# A nanobody against the exodeoxyribonuclease 7 small subunit

The target is the small subunit of exodeoxyribonuclease 7 from Microbacteriaceae, the partner of the large subunit in a bacterial enzyme that degrades single-stranded DNA. The sequence used may be one domain of it. The binder is a nanobody, a single antibody domain that reaches its target mainly through three loops, CDR1 to CDR3. Everything here is computed: the structures and the binding outcomes are both a model's predictions, and nothing has been measured.

Target sequence: MASTPSTSRVSPGDAPTAGASTAGVSELSYEQARDELIRVVNDLEQGSSTLEQSLALWERGEALARRCEEWLIGAKARLDAARSASLSAANPGA

Starting binder sequence: QVQLVESGGGSVQAGGSLRLSCAASGQTGDIRLMGWFRQAPGKEREGVAALGAKKGRTYYADSVKGRFTVSLDNAKNTVYLQMNSLKPEDTALYYCAAFSRFRITPNLFFMKTYWGQGTQVTVSA

The predicted pose of the binder on its target:
């Protein structure tokens, strides 16, 4: 019966997908999200105190992973654009 | 990518037992946590039990402790939920979930939760 206190700050309509477990994730840099994700995964494997805490960590880990993915997709797109520009500059007829 | 297929749901009378199975396929070596969730009509989905894929640590909701047991068969990549002493309030659609880590390079990985389609458990009084 330890389910109630850990979720008291989360609005019923937003839990658990957008509540306290994912606060601030959208503002993290890639390195910040990655480093926290590593800690979340380690905490999950070492053992949280309750199922509710483990599920909150799970949700935060997923949000952090999505944040890392968003960053990597954006970085890949910028790298591909730079490569295309570089290839065009390298092949102007020379 | 991980695919999850649940089975073993059905109807039983109160006090009965069921065993749910969740077979995982695809990139199962990257699964870090597997769990069972349930959702009764008109209610929020809630966690029931979970198991760490590496060290096998188990977690249970207070409402099912002593009645439900989660276990993993690594050879078959299958997690089980043994449900004993079932009560009408255990009636719900039960979902299997896997929290997986996907490595792209030695220093980069993504993480996702994969869900099964669910299996219905109905416990009559």
């Amino acid at each position: 019966m330890a389910s109630t206190p850990s979720t008291s700050r989360v609005s019923p309509g937003d839990a658990p997908t957008a509540g306290a477990s994912t606060a601030g994730v959208s503002e993290l840099s890639y390195e910040q999200a990655r480093d926290e994700l590593i800690r979340v995964v380690n905490d999950l494997e070492q053992g949280s105190s309750t199922l509710e805490q483990s599920l909150a960590l799970w949700e935060r880990g997923e949000a952090l992973a999505r944040r890392c993915e968003e960053w990597l997709i954006g970085a890949k797109a910028r790298l591909d654009a730079a490569r295309s520009a570089s290839l065009s500059a390298a092949n102007p007829g020379a | 990518q991980v695919q999850l297929v649940e089975s073993g749901g059905g109807s039983v009378q109160a006090g009965g037992s069921l065993r749910l199975s969740c077979a995982a396929s695809g990139q199962t070596g990257d699964i870090r946590l597997m769990g069972w969730f349930r959702q009764a009509p008109g209610k929020e989905r809630e966690g029931v039990a979970a198991l760490g894929a590496k060290k096998g640590r188990t977690y249970y909701a207070d409402s099912v402790k002593g009645r439900f047991t989660v276990s993993l068969d690594n050879a078959k990549n299958t997690v089980y939920l043994q449900m004993n002493s079932l009560k009408p309030e255990d009636t719900a659609l039960y979902y299997c979930a896997a929290f997986s880590r996907f490595r792209i390079t030695p220093n980069l990985f993504f993480m996702k939760t994969y869900w099964g389609q669910g299996t219905q458990v109905t416990v009559s009084a």

Residues are numbered sequentially along each chain as shown.

## The site

The nanobody sits on a helical face of the target. Down its middle runs a greasy strip that includes Leu37, Ile38, Val41, Leu44, Leu55, Trp58 and Leu72. Acidic residues, notably Glu45, Glu62 and Glu69, line the strip, and a turn at Gly47 and Ser48 offers exposed backbone.

In the starting model, binder Arg32 (CDR1) forms a salt bridge with target Glu45, while Arg57 and Tyr59 (CDR2) hydrogen-bond to the backbone of Ser48. CDR3 supplies most of the greasy contact through Phe99, Leu108, Phe109, Phe110 and Met111, and its Thr113 hydrogen-bonds to Trp58 and Glu62. This design is the first parent.

## CDR2 and CDR1 around Glu45

The first mutant carries Lys54Arg, in CDR2. Against the parent, it ties on predicted affinity, so the parent stays. Lys54 hardly meets target Glu45, whereas Arg54 lies against it and forms a salt bridge. Glu45 is already paired with binder Arg32, which may be why a second positive partner adds little. Elsewhere, Phe110 loses its contact with Leu72.

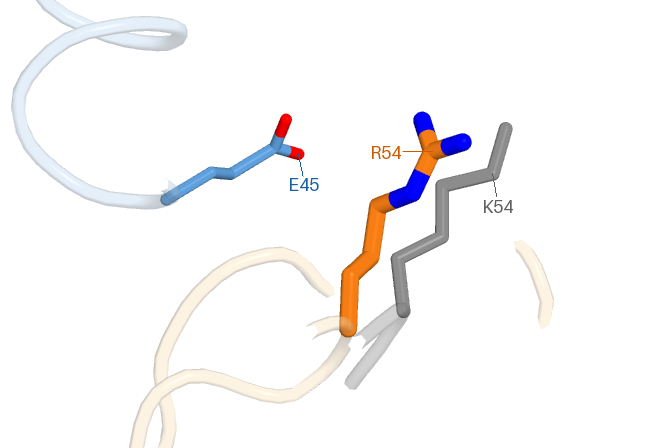
Lys54Arg beside target Glu45, with the old side chain in gray, the new one in orange and the target residue in blue. Here and below, any dashes link polar atoms that lie close in one sampled model; a bond that most other predictions lack is treated as absent in the text.

The next mutant combines Arg32Trp/Met34Phe/Tyr59Phe/Thr113Phe. Put simply, the set makes this binder stick to the target less tightly, by prediction, and the parent is kept. In the parent, Arg32 pairs with Glu45, Tyr59 bonds to the Ser48 backbone and rests on Gly47 and Leu51, and Thr113 bonds to Trp58 and Glu62; Met34 has only a marginal contact with Trp58. The mutant's own contacts can't be modelled reliably. Three of the changes remove a charge or a hydroxyl from a polar contact, a plausible cause, but the four can't be separated.

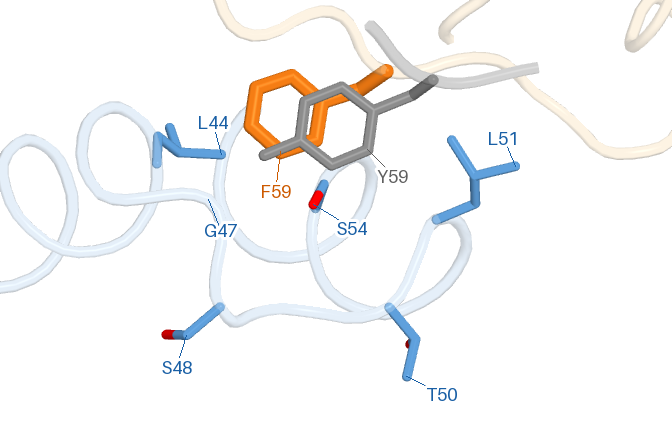
Tyr59Phe near target Gly47, Ser48, Thr50 and Leu51.

## CDR3 on the greasy strip, and CDR1 at Trp58

Phe99Gly/Leu108Asp/Phe109Trp/Phe110Gln changes four CDR3 residues at once. The predicted effect on binding is negative, and the parent stays. Before the changes, Phe99 covers Leu44 and Trp58, Leu108 meets Tyr30 and Leu72, Phe109 sits on Leu37 and Ile38, and Phe110 lies along Cys68, Glu69 and Leu72. The new contacts are too uncertain to describe. Three of the four changes strip greasy surface from a greasy site, which probably costs binding, though no single one can be blamed.

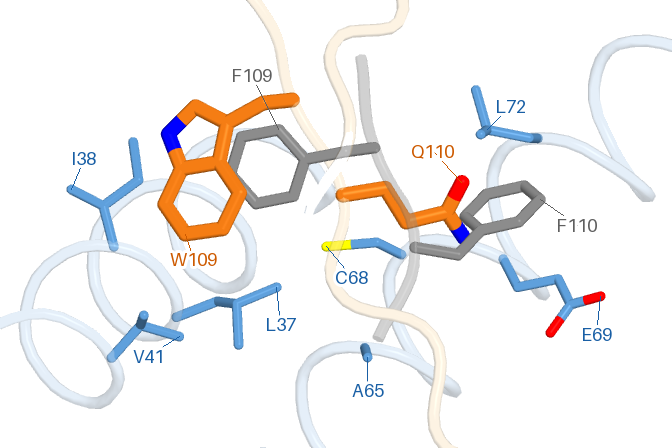
Phe109Trp and Phe110Gln near target Leu37, Ile38, Cys68 and Leu72.

Leu33Met is a single change in CDR1. Swapped into the parent, it boosts predicted binding to the target, and this mutant becomes the new parent. Leu33 touches only Trp58; Met33 keeps that contact and also reaches Leu44 and Ser54. The longer, flexible side chain likely gains by covering more of the greasy surface.

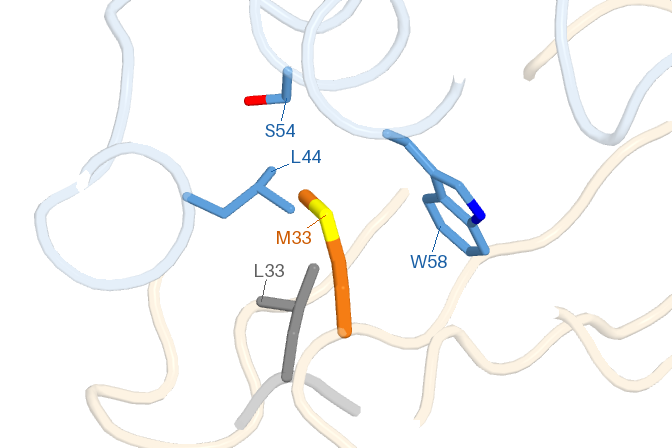
Leu33Met near target Leu44, Ser54 and Trp58.

Thr113Val is also a single change, near the end of CDR3. Predicted binding worsens, by a large margin, and the parent is unchanged. Thr113 hydrogen-bonds to Trp58 and Glu62 and packs against Trp58. The model gives no dependable picture of Val113, but valine is close to threonine in size and lacks the hydroxyl, so the loss of those hydrogen bonds is the likely reason.

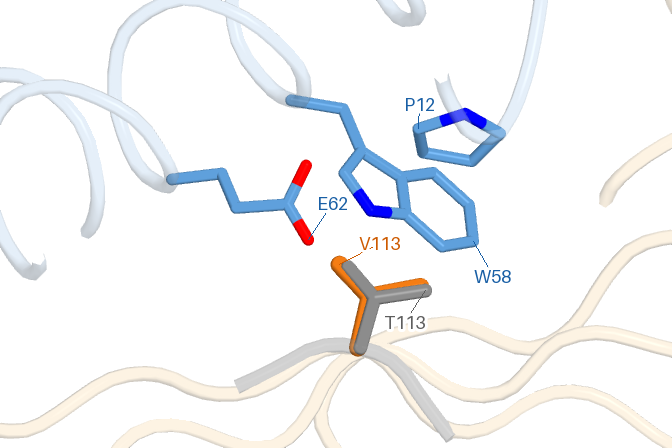
Thr113Val near target Pro12, Trp58 and Glu62, with the variant laid onto the earlier design's pose.

Met34Phe, in CDR1, comes next. Against the parent, it ties on predicted affinity, and the parent stays. Both Met34 and Phe34 only graze Trp58, so the swap has little contact to gain or lose.

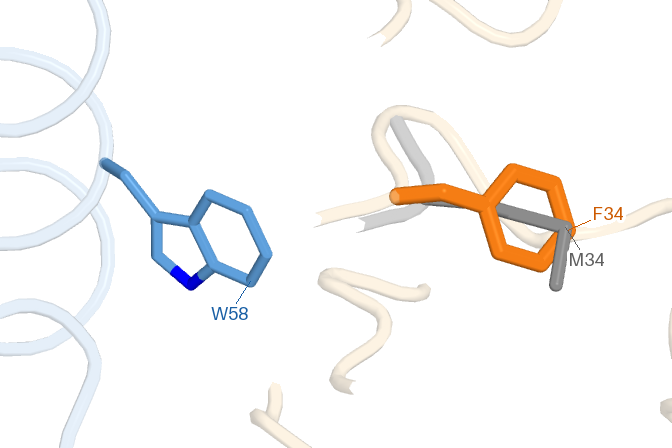
Met34Phe near target Trp58.

## Across CDR1, CDR2 and CDR3

Arg32Glu/Phe99Ile/Phe109Tyr/Thr113Asn spans two loops. Put simply, it makes this binder stick to the target far less tightly, as modelled, and the parent is retained. The parent has Arg32 paired with Glu45, Phe99 on Leu44 and Trp58, Phe109 on Leu37 and Ile38, and Thr113 bonded to Trp58 and Glu62. What replaces these contacts is unclear. Glu32 would put a negative charge where Arg32 met an acid, and repulsion there may contribute, but the result belongs to the whole set.

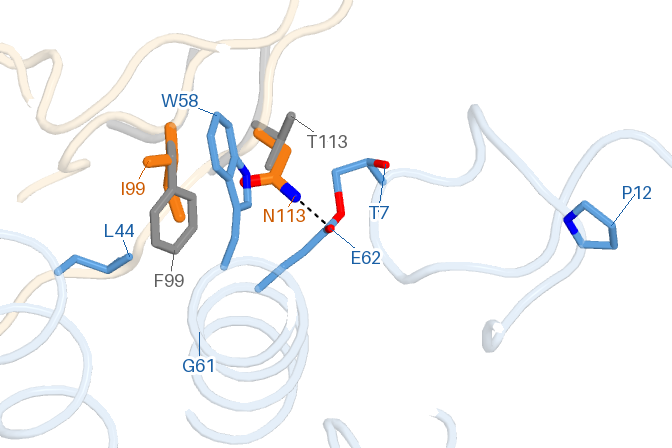
Phe99Ile and Thr113Asn near target Leu44, Trp58, Gly61 and Glu62.

Ala97Pro/Asn107Asp/Phe110His/Thr113Leu lies entirely in CDR3. The predicted effect on binding is negative, and the parent holds its place. Pro97 still meets Trp58, Asp107 loses a marginal contact with target Arg34, His110 keeps Cys68 and Leu72 but leaves Glu69, and Leu113 packs on Trp58 and Glu62 without hydrogen bonds. The whole pose shifts: binder Arg45 gains a salt bridge with Glu62, and Arg32 a hydrogen bond to Asn42, but Arg57 and Tyr59 let go of the Ser48 backbone. Fewer polar contacts at Ser48 and from residue 113 may outweigh the gains.

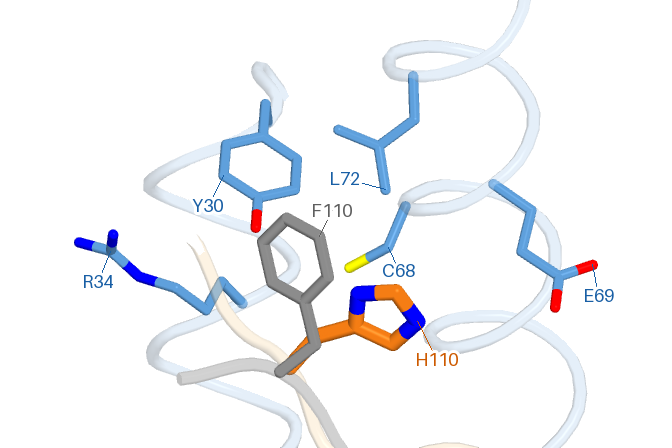
Phe110His near target Tyr30, Cys68, Glu69 and Leu72, with the old binder laid onto the new pose.

Phe110Ile/Thr113Asp is a pair of CDR3 changes. Swapped into the parent, it strongly impairs predicted binding, and the parent stays. Phe110 had lain on Cys68, Glu69 and Leu72, and Thr113 had bonded to Trp58 and Glu62; the new contacts can't be placed with confidence. An aspartate close to Glu62 probably brings two negative charges together, though Phe110Ile may also matter.

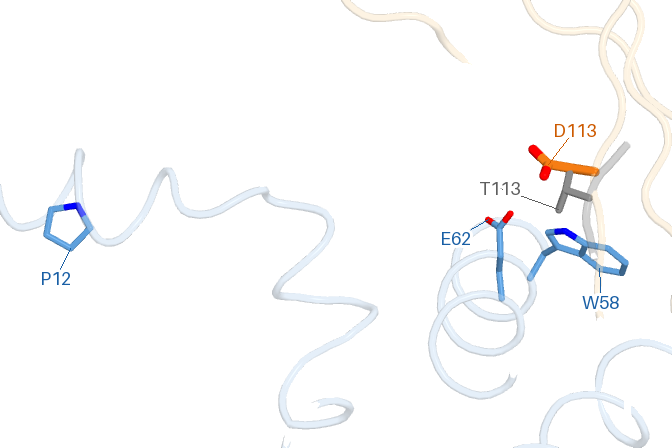
Thr113Asp near target Pro12, Trp58 and Glu62.

Arg57Phe/Phe109Tyr joins a CDR2 change to a CDR3 one. Predicted binding worsens by a large margin, and the parent is kept. Arg57 gives up its hydrogen bond to the Ser48 backbone, and Phe57 rests on Gly47 instead. Tyr109 leaves Leu37 and Ile38 for Val41. The pose moves too, costing Phe99 its contact with Glu62 and Phe110 its contact with Leu72, while Arg101 gains Val41. Phenylalanine can't replace the polar contact at Ser48, a likely part of the loss, but the pair isn't separated.

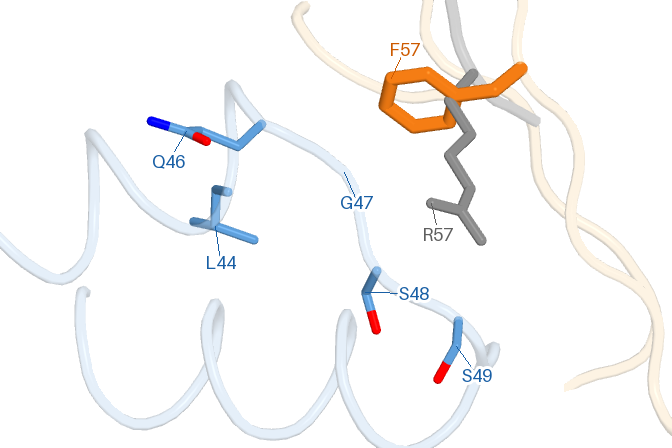
Arg57Phe near target Gly47 and Ser48.

Met34Phe/Arg57Lys/Phe110Thr/Met111Leu touches all three loops. Against the parent, it ties on predicted affinity, so nothing is carried forward. Lys57 swaps the Ser48 backbone for that of Gly47, Thr110 barely reaches Ala65, and Leu111 keeps Leu37 while trading Val41 for Trp58, Gly61 and Glu62. Phe34 has no steady contact. In the shifted pose Arg101 pairs with Glu45, but Met33 and Phe37 lose Trp58. Gains and losses appear to offset each other.

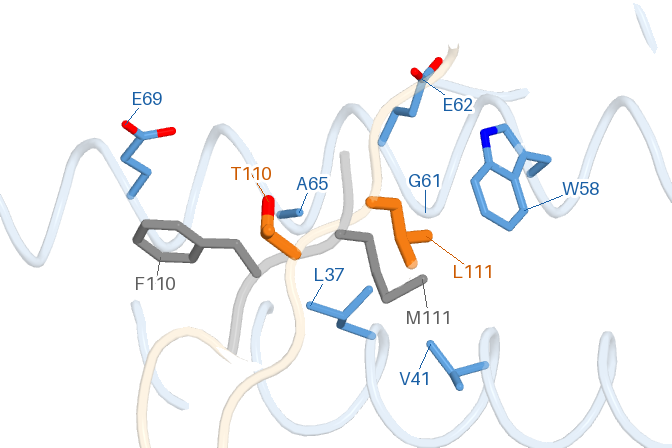
Phe110Thr and Met111Leu near target Leu37, Val41, Trp58 and Ala65.

## CDR3 over Trp58, CDR2 beside Glu45

Phe99Leu/Phe110Thr makes two CDR3 side chains smaller. Put simply, it makes this binder stick to the target more tightly, by prediction, and it becomes the new parent. Leu99 keeps only Trp58 of Phe99's contacts, and Thr110 exchanges its packing for a hydrogen bond to Glu69. Nearby, Arg101 gains Val41, Leu108 gains Cys68 and Met111 gains Gly61. The smaller side chains may let their neighbours settle closer, but the two changes aren't tested apart.

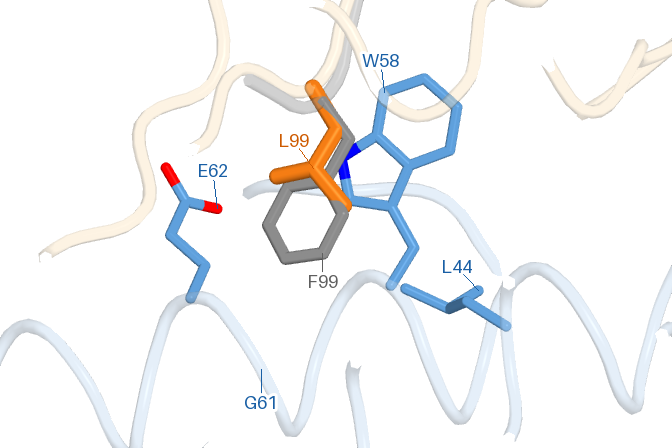
Phe99Leu near target Leu44, Trp58, Gly61 and Glu62.

Lys54Met returns to CDR2. The predicted effect on binding is neutral, and the parent stays. Lys54 lies against Glu45 in this parent, and Met54 has no steady contact. The charge at this position seems to matter little, consistent with the earlier arginine.

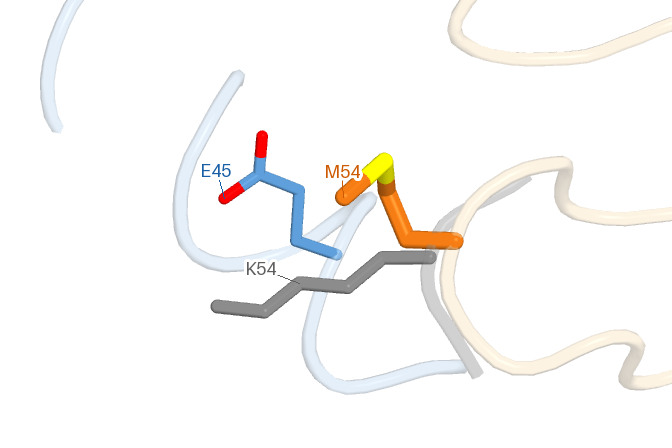
Lys54Met near target Glu45.

Lys55Asn/Arg57Lys/Arg101Leu/Met111Leu covers CDR2 and CDR3. Swapped into the parent, it boosts predicted binding, and it becomes the new parent. Asn55 now hydrogen-bonds to the backbone of Glu45, where Lys55 made only a marginal contact. Lys57 retains the bond to the Ser48 backbone, Leu101 stays on Val41, and Leu111 stays on Leu37, Val41 and Gly61. Met33 also regains Leu44. The new bond from Asn55 is the clearest gain, but the credit belongs to the set.

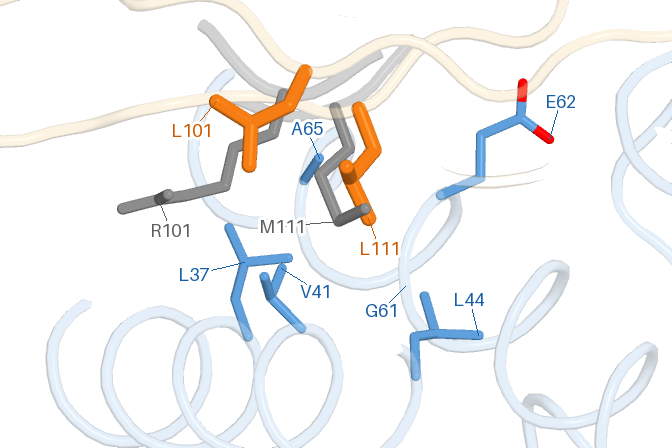
Arg101Leu and Met111Leu near target Leu37, Val41 and Gly61.

## The CDR3 tip and residue 99

Met34Phe/Ser100Ala/Asn107Gly/Leu108Gly is mostly a trim of CDR3. Predicted binding holds, and the parent stays. Phe34 grazes Trp58 as Met34 did, and residues 100 and 107 have no steady contact before or after. Only Leu108 gives something up, its packing on Leu72, which suggests that this contact contributes little here.

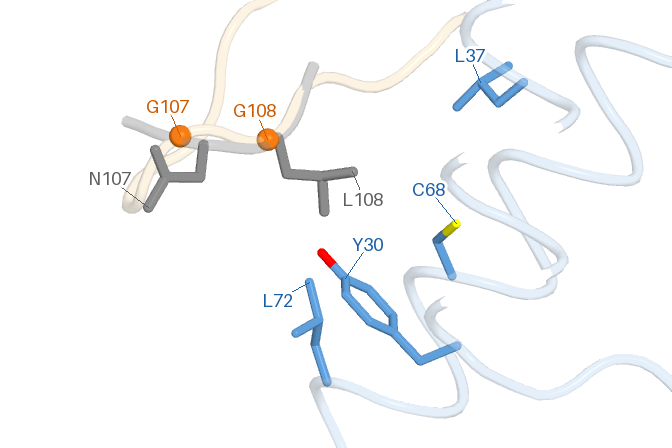
Asn107Gly and Leu108Gly near target Tyr30, Cys68 and Leu72.

Leu99Ile is a single change in CDR3. Against the parent, it loses on predicted affinity, and the parent is unchanged. Ile99 still packs on Trp58, and Met33 even gains Ser54, so the contacts don't explain the drop.

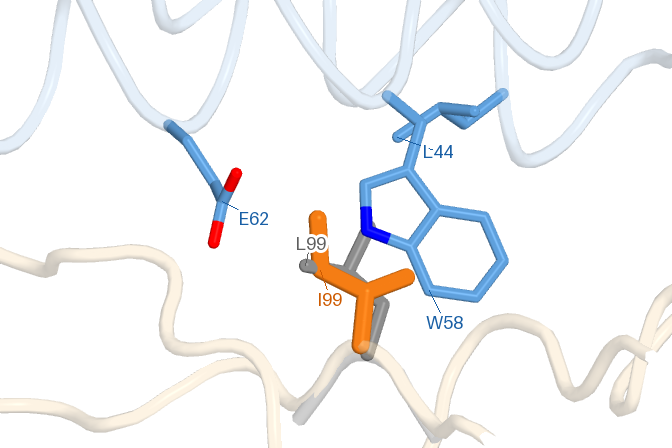
Leu99Ile near target Leu44, Trp58 and Glu62.

The overall best is therefore the mutant that brought in Lys55Asn/Arg57Lys/Arg101Leu/Met111Leu, on top of Leu33Met and Phe99Leu/Phe110Thr. It is predicted to bind far better than the starting design, with moderate confidence in its modelled interface.

Final binder sequence: QVQLVESGGGSVQAGGSLRLSCAASGQTGDIRMMGWFRQAPGKEREGVAALGAKNGKTYYADSVKGRFTVSLDNAKNTVYLQMNSLKPEDTALYYCAALSLFRITPNLFTLKTYWGQGTQVTVSA

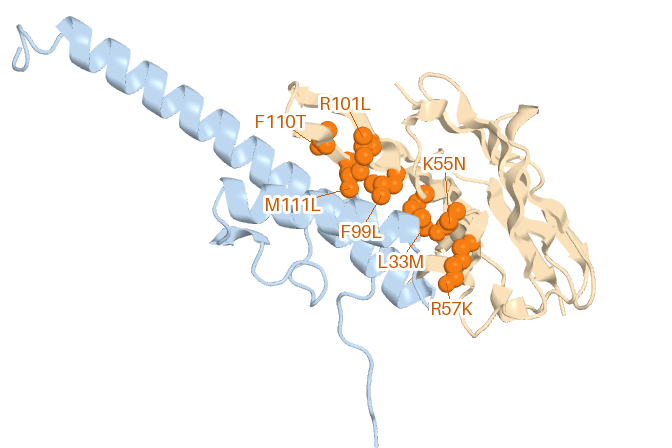
The whole final complex, with the target in pale blue, the binder in pale orange and the side chains that differ from the start as orange spheres.

## What this target wants from a binder

The predictions favor a greasy CDR3 and CDR1 surface over the helical strip, pinned by a few polar contacts at its edges. Position 113 is the most demanding: threonine bonds to Trp58 and Glu62, valine alone is costly, and every other replacement appears in a weakened mutant. A small side chain with a hydroxyl is the safe choice.

Over Trp58, methionine suits position 33, and leucine at 99 is favored over isoleucine. Phenylalanine at 109 covers Leu37 and Ile38; tyrosine and tryptophan appear there only in losing sets. Leucine at 101 and 111 fits the strip around Val41, though both arrived in a group. Threonine at 110 is acceptable, with the same doubt.

On the polar side, arginine at 32 answers Glu45, lysine or arginine at 57 reaches the backbone of the Gly47 and Ser48 turn, and asparagine at 55 may add a bond to the backbone of Glu45. Positions 34 and 54 tolerate the changes tried, and Leu108 looks dispensable, though aspartate there came with a loss.

What to avoid, as far as grouped changes can show, is negative charge facing Glu45 or Glu62, and a greasy ring at 57 in place of a side chain that can hydrogen-bond.